# Nanobody substitutions against a Mesorhizobium DUF768 protein

The target was a DUF768 domain-containing protein from an unclassified Mesorhizobium.

Target sequence: MTREEAEQGVRYFCTKWAEERGLPHQPENPRFSDFFSWLEQKSPGNLKFRSSTSVRDDVERWLIDEFKQGRRY

Starting nanobody, numbered sequentially along the chain: QLQLVESGGGLVQPGGSLRLSCEASGFIFSISVMYWYRQAPGKQRELVAFINDDDGTKYADSVKGRFTISRDNAKNTVYLQMNSLRPEDTAIYYCVTDAFASGKMGEYWGKGTPVTVSS

Co-folded model of the target and the binder:
């Protein structure tokens, strides 16, 4: 899949992951390694894209961006 | 127009078997995660099983060893083989996916197929 398609999927699954764990809508301290392992089990196809840096780095940035709004309150 | 169409539900005696099918269209099936959920009267929806795009599976504890999820990417179909059925398996069974449709990712549910296990 394209990197742009993977980004939309990953951002969608960030929300699903938070809901499954009973986390608030914007969790204060999302743990990337927990999310990545969960995503590998849930939908490994969203991790099959070309990255100029790395797939893990892209996914981490998208997770942080998706949840950054709630961390400082 | 994403569609999920379940079939194969019905009335069956305890200890019997049923095979549910879900035909999918309107999204890229081969890279999707496919789920079976069920909802019994007066109860919350519960996950029964899922199958990912790499054929990895997960089952609810209540159905392990009795139910098998599988997929056929050539037919855009997911199956649930239900063996050793019990009265507590009585529910409406739903085919569910997380898919890109209408320009966004979303959660999509079929209409459901009723399964009744009764003597």
């Amino acid at each position: 899949m394209t990197r742009e398609e993977a980004e939309q999927g990953v951002r969608y699954f960030c929300t699903k992951w938070a809901e499954e764990r009973g986390l608030p809508h914007q969790p204060e301290n999302p743990r990337f390694s927990d999310f990545f392992s969960w995503l590998e089990q849930k939908s490994p196809g969203n991790l099959k894209f070309r990255s100029s840096t790395s797939v893990r780095d892209d996914v981490e940035r998208w997770l942080i961006d998706e949840f950054k709004q709630g961390r400082r309150y | 127009q994403l569609q999920l169409v379940e079939s194969g539900g019905g009335l069956v005696q305890p200890g019997g078997s049923l095979r549910l099918s879900c035909e999918a269209s309107g999204f890229i099936f081969s890279i999707s995660v496919m789920y079976w959920y069920r909802q019994a009267p007066g109860k919350q929806r519960e996950l029964v099983a899922f199958i990912n795009d790499d054929d990895g599976t997960k089952y609810a504890d209540s159905v392990k060893g009795r139910f098998t999820i599988s997929r056929d990417n050539a037919k855009n179909t997911v199956y649930l083989q239900m063996n050793s059925l019990r009265p507590e398996d009585t529910a409406i069974y739903y085919c569910v996916t997380d898919a890109f449709a209408s320009g966004k990712m979303g959660e999509y549910w079929g209409k459901g197929t009723p399964v009744t296990v009764s003597s």

All structures and binding outcomes here were computed, and none was checked by experiment.

## Step 1: E107R

The predicted outcome for E107R, compared with the starting design, was a large loss. In CDR3, E107 had formed a salt bridge with target K16 and a backbone hydrogen bond to target Y12. The arginine variant could not be placed reliably, but putting a positive charge beside a lysine plausibly turned attraction into repulsion. The starting design remained the incumbent.

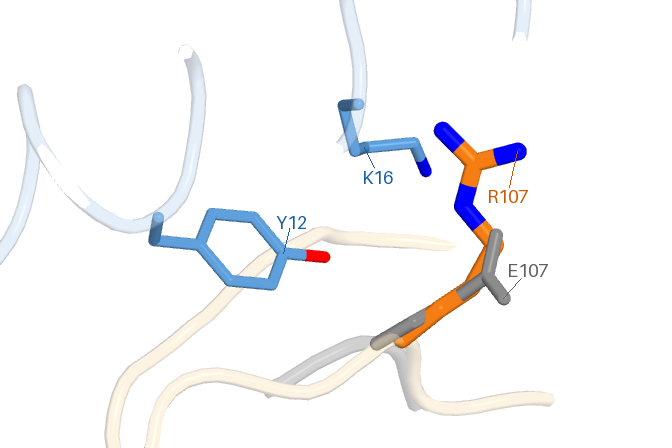
E107R laid onto the earlier pose, with the old side chain in gray, the new one in orange and target Y12 and K16 in blue. Each close-up shows one of several predicted models, with close polar atoms joined by dashes; some don't hold up in repeat predictions, and the text doesn't count them.

## Step 2: V33P

In the V33P variant, modelled binding was much stronger than in the incumbent. This CDR1 valine had rested against target K42, whereas proline met the neighbouring loop residue, S43. Proline restricts the backbone and may have held CDR1 in a suitable shape, since the shifted contact alone hardly explained so large a gain. V33P was carried forward.

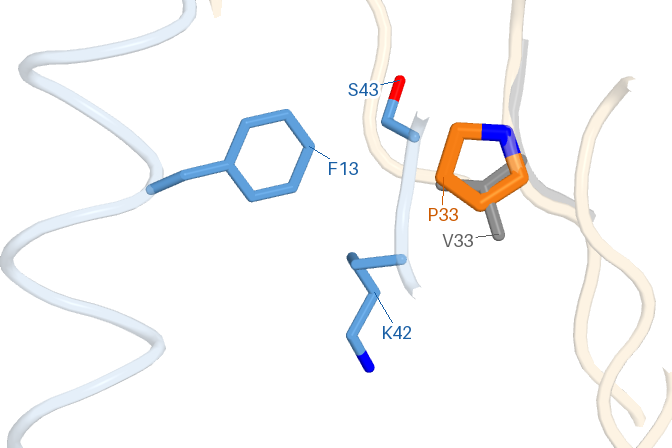
V33P with target F13, K42 and S43.

## Step 3: D98N

In this binder, D98N sharply reduced predicted binding. D98 in CDR3 had hydrogen-bonded to target Y12, lain against Y12 and F13, and paired with K16 on the same helical stretch. No dependable pose emerged for the variant, and it was dropped. Asparagine has nearly the shape of aspartate without its charge, which pointed to the salt bridge as the important loss.

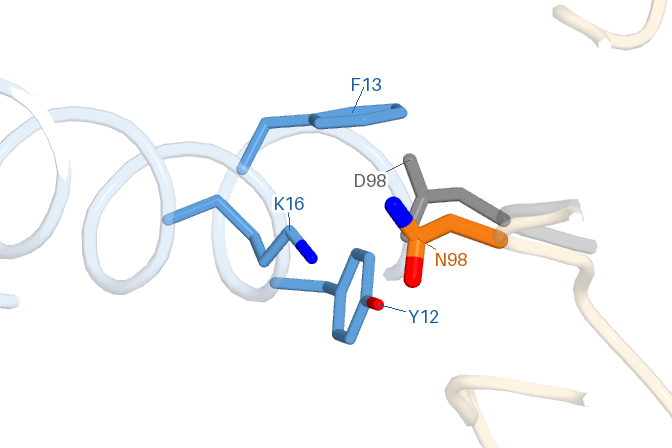
D98N laid onto the earlier pose, with target Y12, F13 and K16.

## Step 4: N52H

As for N52H, the binder was predicted to bind far worse, and the incumbent stood. N52 in CDR2 had touched target P44 and hydrogen-bonded to the backbone of target Q41. Histidine kept only the P44 contact. Elsewhere, binder I31 reached target M1, binder D53 formed a salt bridge with target K48, and binder F100 met target E5. That these additions did not compensate suggested that asparagine's fit to the target backbone mattered more.

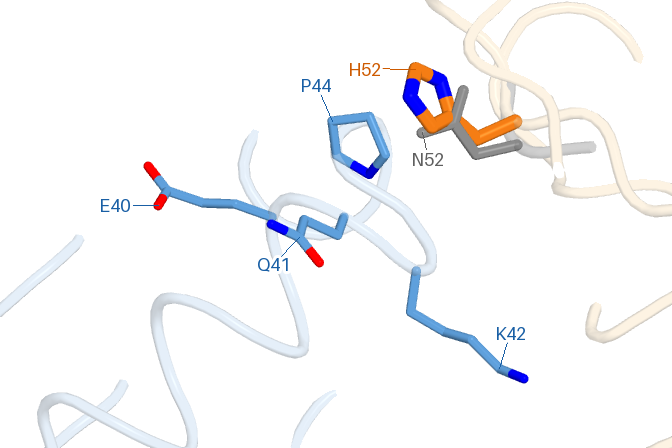
N52H with target E40, Q41, K42 and P44.

## Step 5: D98S

Following D98S, the nanobody was expected to bind much more weakly than the incumbent, which was retained. Aspartate had engaged target Y12, F13 and K16 together, while the serine variant had no trustworthy placement. Serine can hydrogen-bond, but it is shorter and neutral, so it probably could not replace a carboxylate facing the lysine.

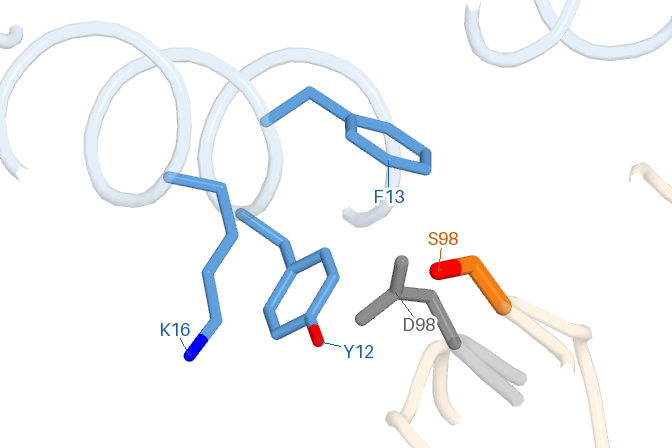
D98S with target Y12, F13 and K16.

## Step 6: F100L

Against the incumbent, the computed outcome for F100L was a gain. The CDR3 phenylalanine had leaned on target Q8, and leucine instead met E5, about a helical turn away. Binder I31 also picked up target M1 and G45, and binder D53 gained a salt bridge to target K48. The smaller side chain may have let the other loops settle closer. V33P/F100L became the incumbent.

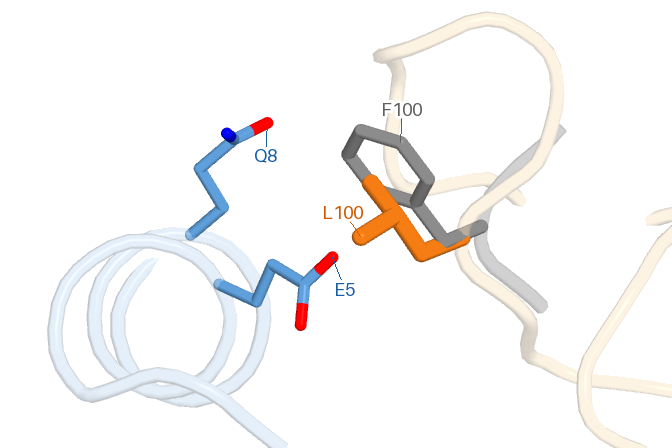
F100L with target E5 and Q8.

## Step 7: D53P

In the D53P variant, the predicted hold on the target was weaker than the incumbent's. D53 in CDR2 had touched target P44, hydrogen-bonded to the G45 backbone and paired with K48. Proline lay against target K42 and P44 with neither polar interaction.

The surroundings shifted too. Binder P33 moved from target S43 to K42, and binder I31 lost target M1 and G45, while binder F50 reached target E20 and binder N52 hydrogen-bonded to target K42. The new contacts apparently did not repay the losses, and D53P was set aside.

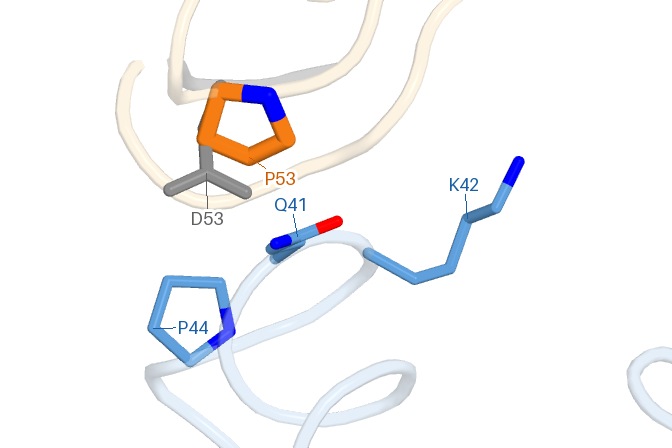
D53P with the old binder laid onto the new pose, showing target Q41, K42 and P44.

## Step 8: I31L

In this background, I31L boosted predicted binding. Both side chains at this CDR1 position touched target M1 and G45, and binder Y35 actually lost a hydrogen bond to target K42, so the contacts did not explain the gain. Leucine branches farther from the backbone and perhaps fitted the same spot more comfortably. I31L/V33P/F100L took over as the incumbent.

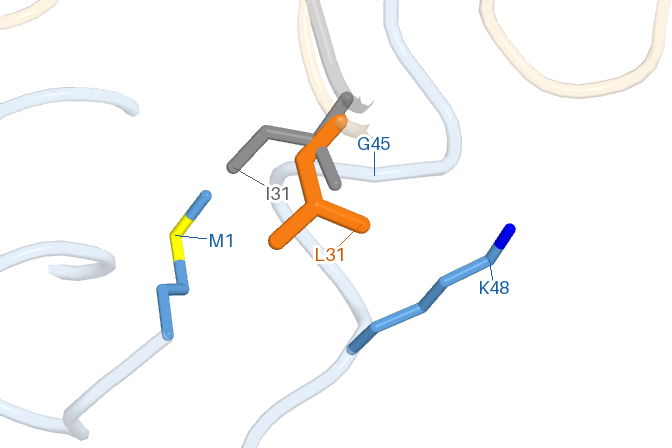
I31L with target M1, G45 and K48.

## Step 9: D98W

With D98W, the binder ended up far worse in predicted binding, and the substitution was discarded. The aspartate had sat against target Y12 and F13, which might seem good company for an aromatic ring, yet no credible complex emerged. Tryptophan removed the charge facing target K16, as asparagine and serine had, and its bulk may have added crowding.

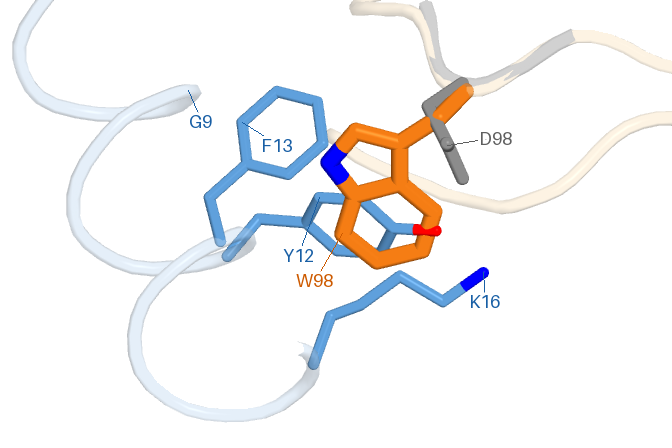
D98W laid onto the earlier pose, with target G9, Y12, F13 and K16.

## Step 10: E107I

Following E107I, modelled binding was much weaker, so the incumbent stayed. Glutamate had supplied a salt bridge to target K16 and a backbone hydrogen bond to target Y12, whereas the variant's placement was too uncertain to read. Because isoleucine is neutral, the result suggested that losing the acid was costly even without the charge reversal of step 1.

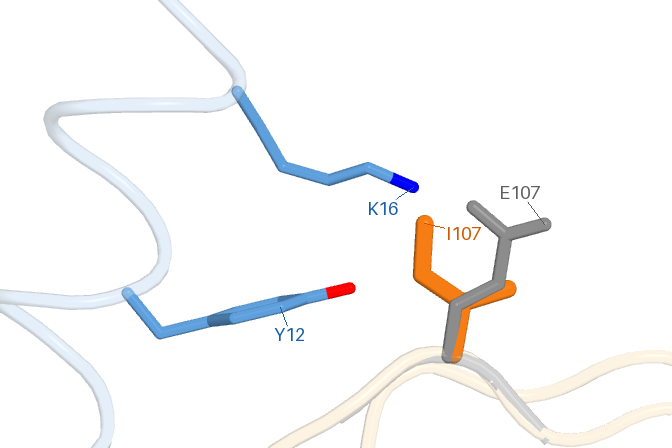
E107I laid onto the earlier pose, with target Y12 and K16.

## Step 11: D53I

The predicted result for D53I, relative to the incumbent, was a heavy loss. Isoleucine still touched target P44, G45 and K48, but without aspartate's hydrogen bond to the G45 backbone or its salt bridge to K48. Neighbouring binder D54 lost its own salt bridge to that lysine as well. Nonpolar contact seemed a poor replacement for these polar interactions, and D53 was kept.

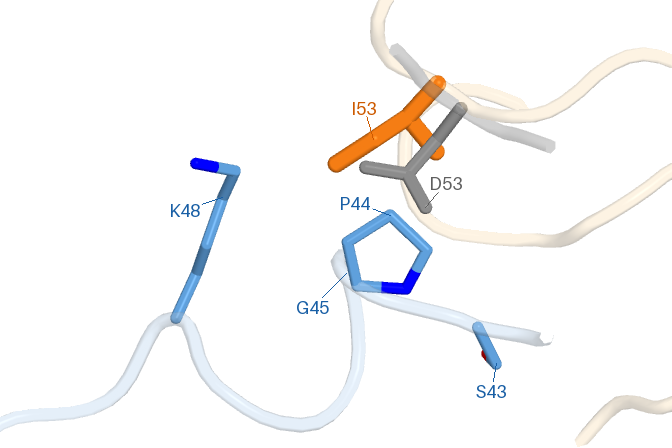
D53I with target S43, P44, G45 and K48.

## Step 12: D53Y

In the D53Y variant, computed binding fell far below that of the incumbent, which again stood. No reliable pose showed what replaced aspartate's contacts with target P44, G45 and K48. Like proline and isoleucine, tyrosine offered the lysine no negative charge, and its hydroxyl probably sat too far out to reproduce the hydrogen bond.

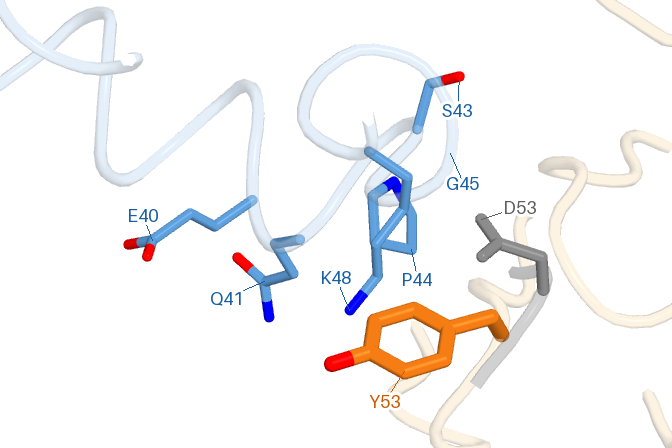
D53Y with nearby target residues, including P44, G45 and K48.

## Step 13: N52L

In this binder, N52L greatly reduced expected binding and was not kept. Asparagine had linked CDR2 to the target's Q41 backbone and P44, while the leucine variant found no convincing position. Leucine is similar in size, but its side chain cannot hydrogen-bond. Together with N52H, this implied a need for a polar group with the particular reach of asparagine's amide.

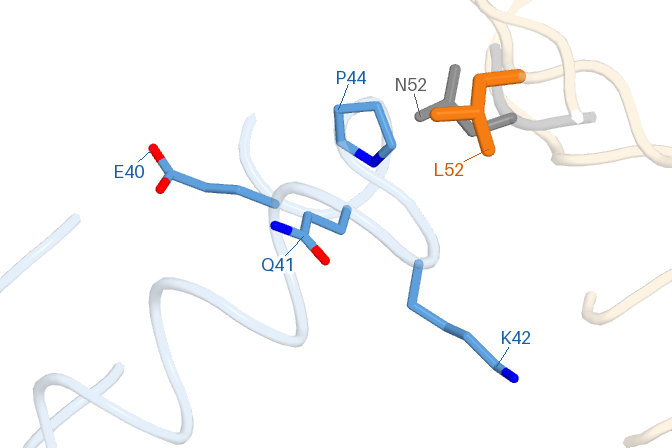
N52L with target E40, Q41, K42 and P44.

## Step 14: G106T

As for G106T, the binder was predicted to bind about as well as before. Glycine and threonine alike only grazed target Y12 from this CDR3 position. Binder L100 gained a contact with target Q8, while binder E107 lost its backbone hydrogen bond to target Y12. These changes may have offset each other, or both may have been minor. The incumbent kept its glycine.

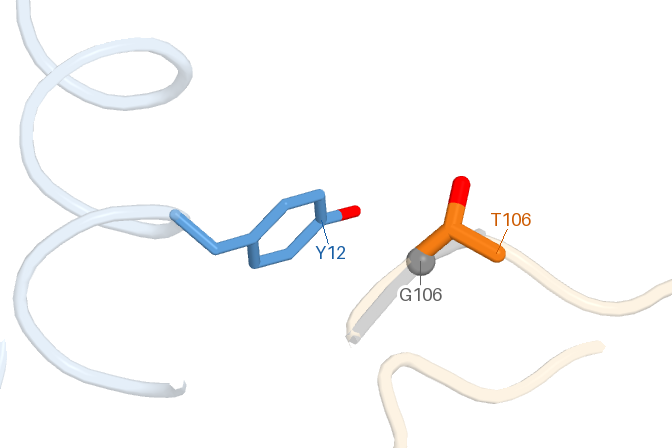
G106T with target Y12.

## Step 15: D54Y

Following D54Y, the nanobody was predicted to bind more weakly, leaving the incumbent in place. D54 in CDR2 had touched target P44 and formed a salt bridge with target K48. Tyrosine preserved only the P44 contact, so the missing charge pair was the likely cost. The penalty was smaller than for tyrosine at binder position 53, suggesting a supporting role for D54.

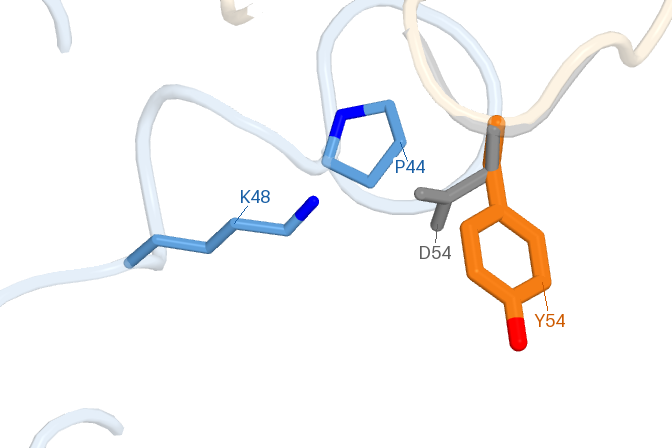
D54Y with target P44 and K48.

## Step 16: E107R

The computed outcome for E107R, this time against the I31L/V33P/F100L incumbent, was again a large loss, and it was rejected. Glutamate had still held target K16 through its side chain and Y12 through its backbone, and the arginine variant again lacked a dependable pose. The gains elsewhere had apparently not relieved the need for an acid here.

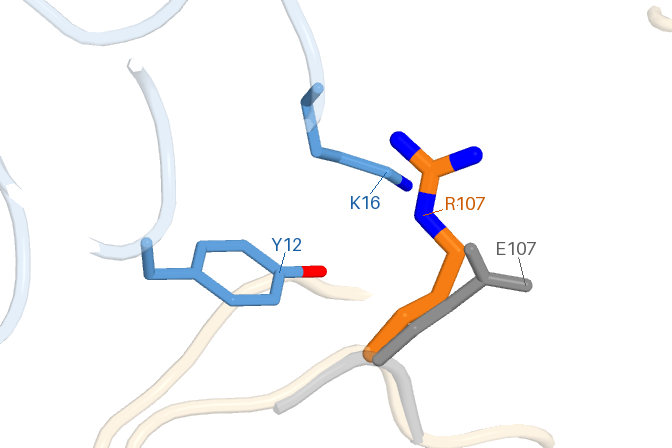
E107R laid onto the incumbent's pose, with target Y12 and K16.

## The best design and what the predictions favored

The top-ranked variant was I31L/V33P/F100L. It was predicted to bind far better than the start, with moderate confidence in its modelled interface.

Final sequence: QLQLVESGGGLVQPGGSLRLSCEASGFIFSLSPMYWYRQAPGKQRELVAFINDDDGTKYADSVKGRFTISRDNAKNTVYLQMNSLRPEDTAIYYCVTDALASGKMGEYWGKGTPVTVSS

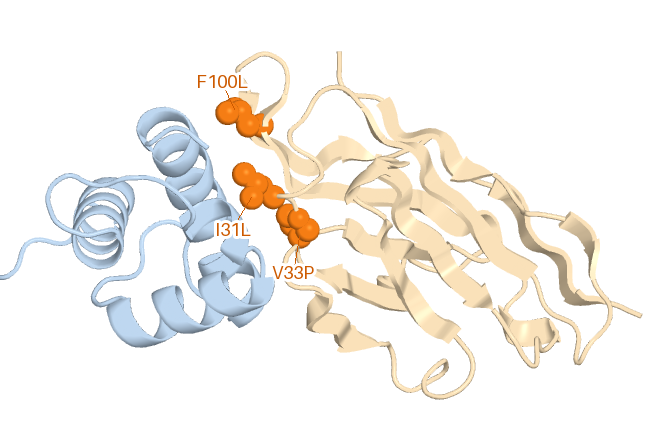
The whole final complex, with the target in pale blue, the binder in pale orange and the side chains from I31L/V33P/F100L as orange spheres.

The predictions favored acidic side chains facing two target lysines. In CDR3, D98 and E107 paired with target K16 and hydrogen-bonded to Y12. In CDR2, D53 and D54 paired with target K48, while the short polar side chains of binder N52 and D53 reached the target backbone at Q41 and G45.

Around those anchors, the preferred residues were nonpolar and modest in size: leucine at binder position 31 against target M1 and G45, proline at 33 against target S43, and leucine at 100 against target E5. Binder F50 met target K42, and binder M105 covered target Q8, G9, Y12 and F13, though neither was varied. Binder position 106 tolerated threonine without benefit.

The changes to avoid, by these predictions, were neutralizing any of the four acids, reversing the charge at binder position 107, and replacing N52 with a side chain that missed its hydrogen bond. The favored binder kept those polar anchors intact and adjusted the nonpolar fit around them.